# Predicted effects of nanobody edits on binding to a DUF3958 family protein

The target was a DUF3958 family protein from Bacilli.

Target sequence: MDKWEMLQARERDLLEREEKTHKELRKSTKIKEQYQEHFHEAKQFLEGCSYLFHTNNKAYLYESAMDEFSHESRKVITQLENSEETINKQYRKNQQDLEDIFYKKRKVILDEKENKNEH

Starting nanobody, numbered sequentially: QVQLQESGGGLVQPGGSLRLSCAASGFFIRFVIMSWVRQAPGEGREWVSYIFTYPGETYYADSVKGRFTIARDNVKNTLYLLMDSLKSDDTAVYYCARLDRSSRDSPDPDKYDVWGQGTQVTVSS

All structures and binding effects reported here were computed, and none was measured.

## 1. Mutant Y54→P

With Y54→P in place, predicted binding was weaker than for the current lead, the starting design. In CDR2, Y54 had rested against target E99 and F102. The mutant could not be placed reliably, but proline probably covered less of this surface and may have distorted the loop.

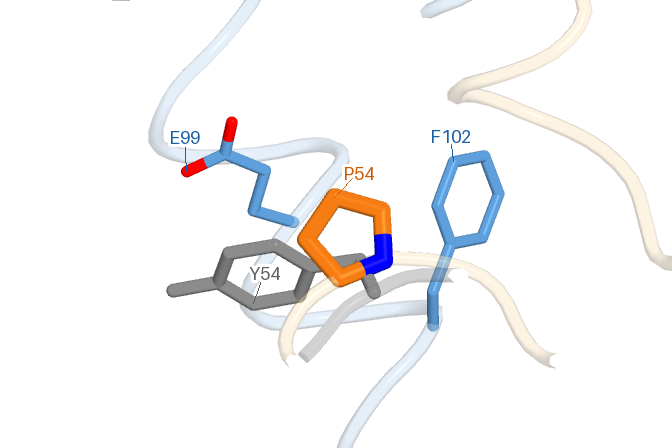
Y54→P, with the old side chain in gray, the new one in orange and target E99 and F102 in blue. In every panel, a dashed line is a polar contact in that particular model; the discussion ignores those that don't recur across predictions.

## 2. Mutant R101→W

R101→W was classified as affinity-reducing in the prediction. In CDR3, R101 had formed a salt bridge with target E11, made backbone-mediated hydrogen bonds with Q8 and K105, and lain against L15. No dependable pose emerged for the mutant. Tryptophan offers a nonpolar surface but cannot pair with the charge of E11, a likely cost.

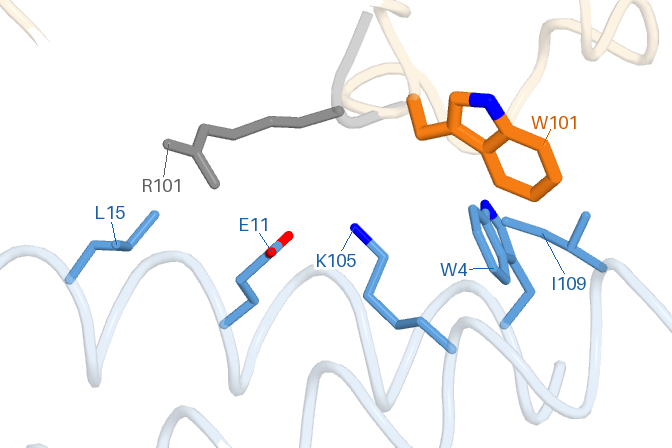
R101→W, superimposed on the earlier design's pose, with target W4, E11, L15, K105 and I109.

## 3. Mutant Y54→M/S102→H

When it came to Y54→M/S102→H, modelled binding got worse. The edits replaced the CDR2 ring lying on target E99 and F102 and the CDR3 serine joined to target W4 by a backbone hydrogen bond. The new contacts were uncertain, and neither edit could be blamed individually.

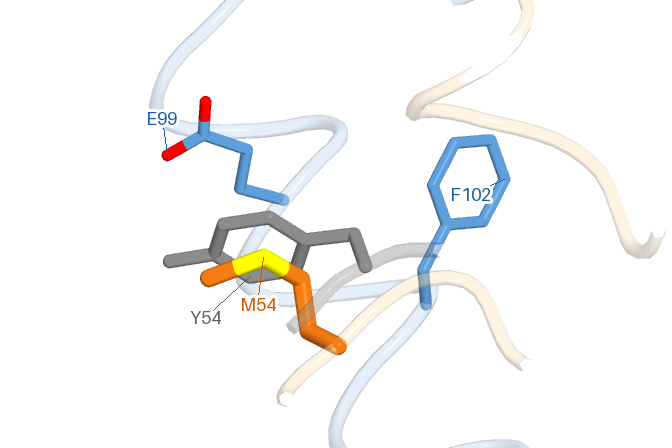
Y54→M with target E99 and F102.

## 4. Mutant E57→Q

The E57→Q mutant was expected to bind more weakly than the current lead. E57, in CDR2, had formed a salt bridge with target R106. Glutamine is similar in size but neutral, so the result suggested that the charge mattered, although the mutant's pose was unresolved.

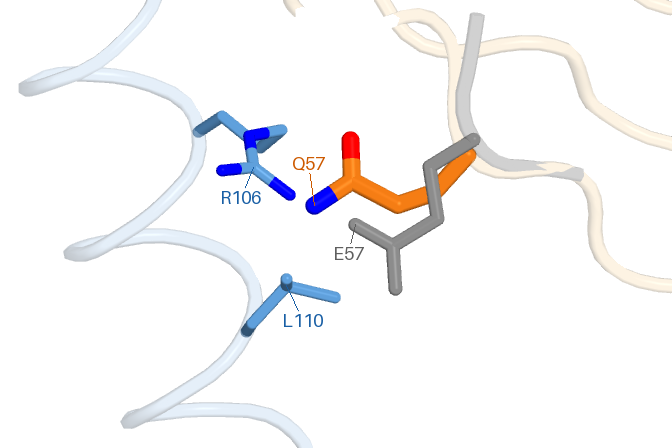
E57→Q, superimposed on the earlier design's pose, with target R106 and L110.

## 5. Mutant S106→T

For S106→T, the predicted binding verdict was favorable. In CDR3, S106 had grazed target I109 and K113, whereas T106 grazed only I109. Nearby, binder R104 gained packing against I109, and binder D105 lost both a like-charge approach to target E112 and a salt bridge with K116. The branched threonine may therefore have acted by adjusting the loop. This mutant became the current lead.

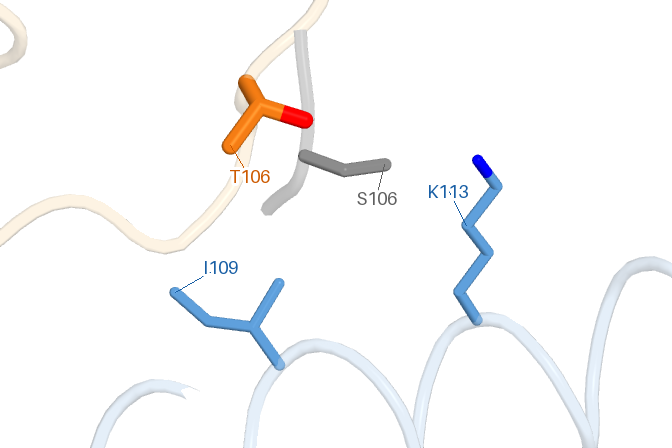
S106→T with target I109 and K113.

## 6. Mutant S102→Y

With S102→Y in place, computed binding was weaker than for the current lead. Binder S102 had shared a backbone hydrogen bond with target W4. The tyrosine mutant gave no trustworthy pose, but a large ring may have been hard to accommodate where CDR3 approached the target so closely.

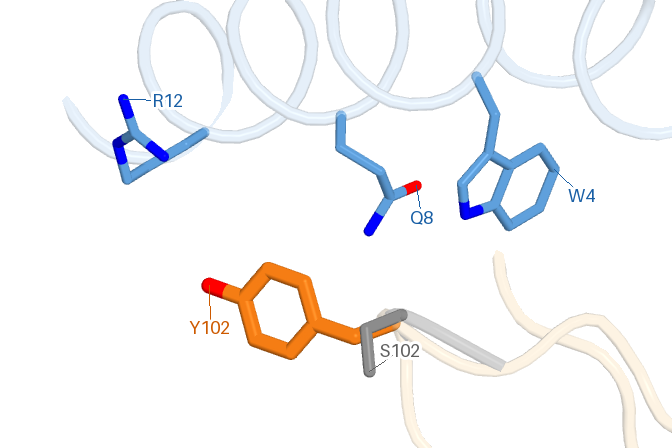
S102→Y with target W4, Q8 and R12.

## 7. Mutant R101→S

The prediction classed R101→S as affinity-reducing. Serine has neither the charge that paired this CDR3 arginine with target E11 nor the long chain that met L15. Its contacts could not be established, but together with the tryptophan result it suggested a need for both reach and positive charge.

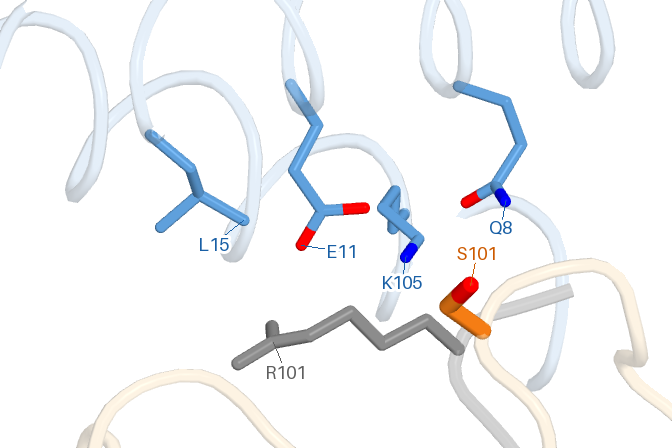
R101→S with target Q8, E11, L15 and K105.

## 8. Mutant V32→G/T53→G

In the case of V32→G/T53→G, predicted binding got far worse. V32 in CDR1 and T53 in CDR2 had only brushed target F102, and the mutant had no reliable pose, so contacts did not explain the size of the loss. The two glycines may together have loosened the loops presenting binder F31, I33, F52 and Y54.

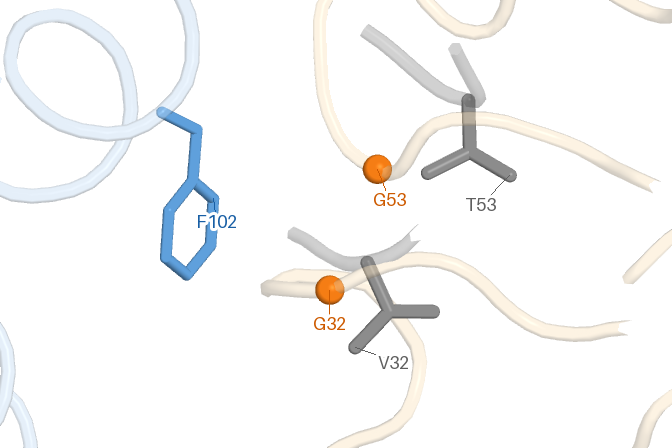
V32→G/T53→G with target F102.

## 9. Mutant R101→L/S102→I

The R101→L/S102→I mutant was expected to bind far more weakly than the current lead. These CDR3 positions had supplied polar links to target W4, Q8, E11 and K105. No bound arrangement was predicted with confidence. Leucine cannot form the salt bridge, and isoleucine may have crowded the loop, but their separate contributions were unknown.

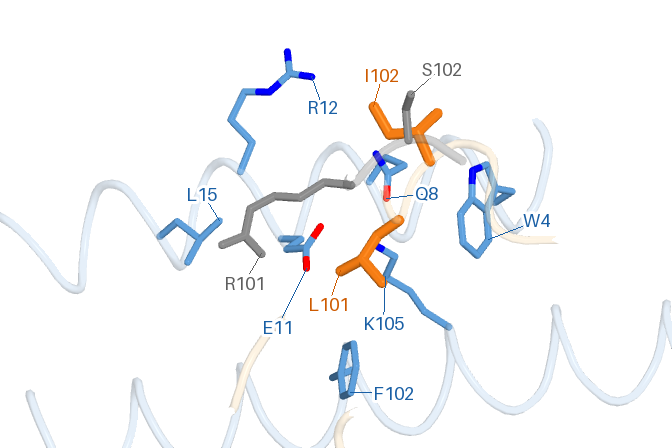
R101→L/S102→I, superimposed on the earlier design's pose, with target W4, Q8, E11, R12, L15, F102 and K105.

## 10. Mutant S103→G/R104→V

For S103→G/R104→V, the computed binding verdict was strongly unfavorable. In CDR3, S103 had made only marginal contact with target W4, while R104 had lain along W4, I109 and E112 and formed a salt bridge with E112. The mutant's placement was uncertain. A short, neutral valine and a more flexible backbone could each have contributed.

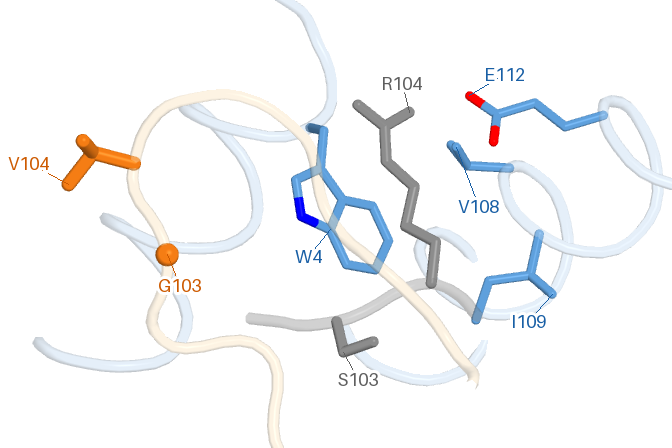
S103→G/R104→V, superimposed on the earlier design's pose, with target W4, V108, I109 and E112.

## 11. Mutant P107→T

With P107→T in place, predicted binding was stronger than for the current lead. Neither residue at this CDR3 position made a persistent target contact, but F28 in CDR1 gained packing against target E18. Removing proline's backbone constraint may have let the nanobody settle differently. The edit joined S106→T in the current lead.

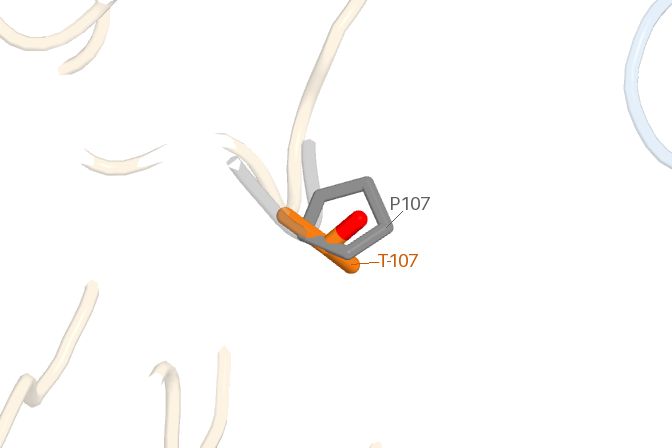
P107→T, with no target residue close enough to be drawn.

## 12. Mutant R104→Y

R104→Y fell into the affinity-reducing class by prediction. Tyrosine preserved this CDR3 position's packing against target W4, I109 and E112, but not the salt bridge with E112. Elsewhere, binder R30 gained a salt bridge with target E99, and binder F28 lost its contact with E18. Packing alone appeared insufficient to replace the arginine.

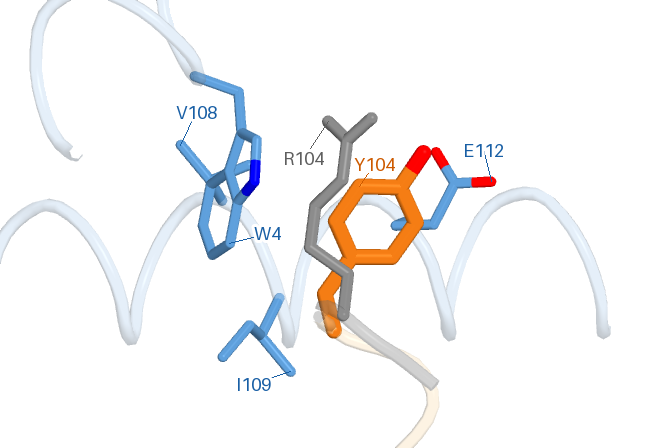
R104→Y with target W4, V108, I109 and E112.

## 13. Mutant R104→W/T106→N

When it came to R104→W/T106→N, modelled binding got much worse. In CDR3, W104 lay against target I109, E112 and K116 but lacked arginine's W4 contact and E112 salt bridge. In the current lead, T106 by now both packed against and hydrogen-bonded to target K113, and N106 kept only the hydrogen bond.

Binder F28 and P55 also lost their respective contacts with target E18 and R106, while binder R30 gained a salt bridge with E99. The missing charge at position 104 was a plausible factor, although the two edits were not separated.

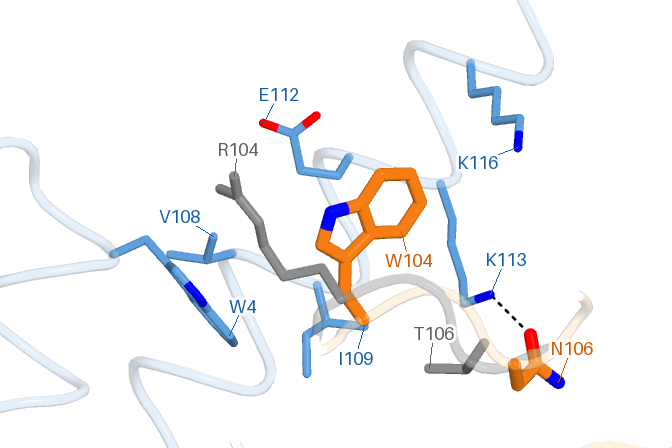
R104→W/T106→N with target W4, V108, I109, E112, K113 and K116.

## 14. Mutant Y54→H/Y59→R

The Y54→H/Y59→R mutant was expected to bind more tightly than the current lead. In CDR2, H54 retained the packing and hydrogen bond that Y54 then made with target E99, but gave up the F102 contact. R59 only skimmed target L110, against which Y59 had packed, and binder framework residue W47 gained contact with target H119.

Both edited positions lost packing, so their own contacts did not explain the gain, which may have come from a shift in overall fit. Neither edit could be credited alone, and both were carried into the current lead.

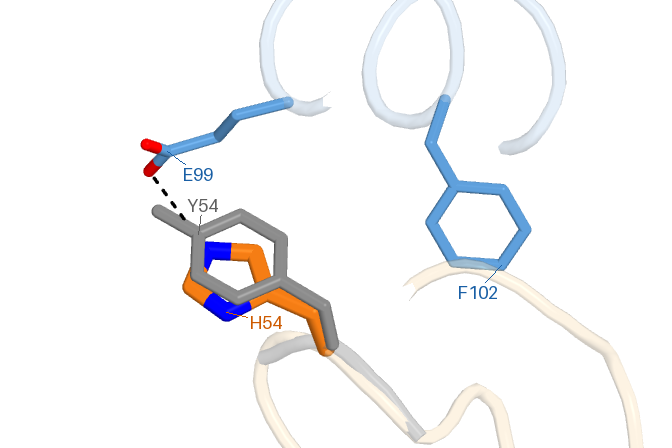
Y54→H with target E99 and F102.

## 15. Mutant R59→V

For R59→V, the predicted binding verdict was unfavorable. R59, in CDR2, had lightly touched target L110, whereas V59 made no lasting contact. Binder W47 and Y50 both lost packing against target H119, and Y50 lost its hydrogen bond to that residue's backbone. The longer arginine may have supported this neighboring patch indirectly, and it was retained.

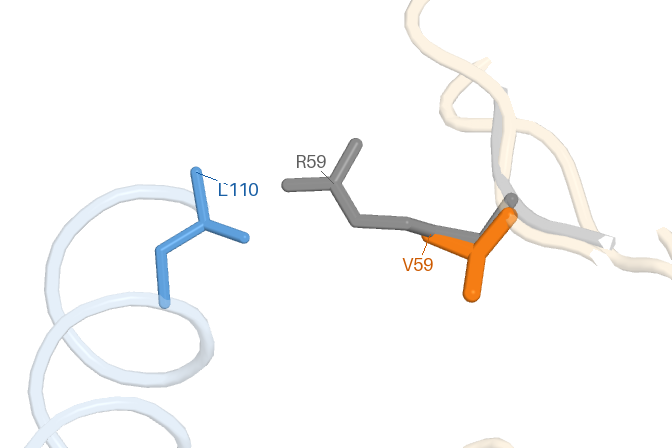
R59→V with target L110.

## Final design and what the predictions favored

The best design was mutant 14, carrying Y54→H/Y59→R/S106→T/P107→T. Its predicted binding was far better than that of the starting design, and its interface was modelled with moderate confidence.

Final sequence: QVQLQESGGGLVQPGGSLRLSCAASGFFIRFVIMSWVRQAPGEGREWVSYIFTHPGETRYADSVKGRFTIARDNVKNTLYLLMDSLKSDDTAVYYCARLDRSSRDTTDPDKYDVWGQGTQVTVSS

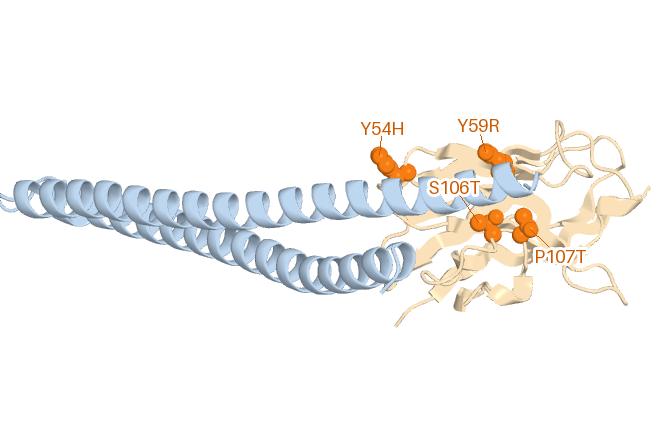
The final complex, with the target in pale blue, the binder in pale orange and side chains differing from the start as orange spheres.

The predictions favored a nonpolar patch supported by complementary charges. Binder F31, I33 and F52 gathered around target F102, with F52 extending to R106, I109 and L110, although these three positions were never varied. The charge pairs joined binder R101 to target E11, binder R104 to target E112, and binder E57 to target R106. Both arginines also supplied packing, which suggested a preference for long, positive side chains at those positions.

Around these contacts, the favored binder had a small serine at 102 beside target W4, threonine at 106 against K113, and threonine in place of proline at 107. A hydrogen-bonding ring at 54 met target E99, with histidine favored in combination with arginine at 59. Binder F28 extended the interface to target E18 and H22, as did binder W47 and Y50 to target H119.

The predictions argued against neutral replacements at binder positions 57, 101 and 104, bulky residues at 102, proline at 54 and valine at 59. They also disfavored paired glycines at 32 and 53, where residues that scarcely met the target may still have held the binding loops in shape.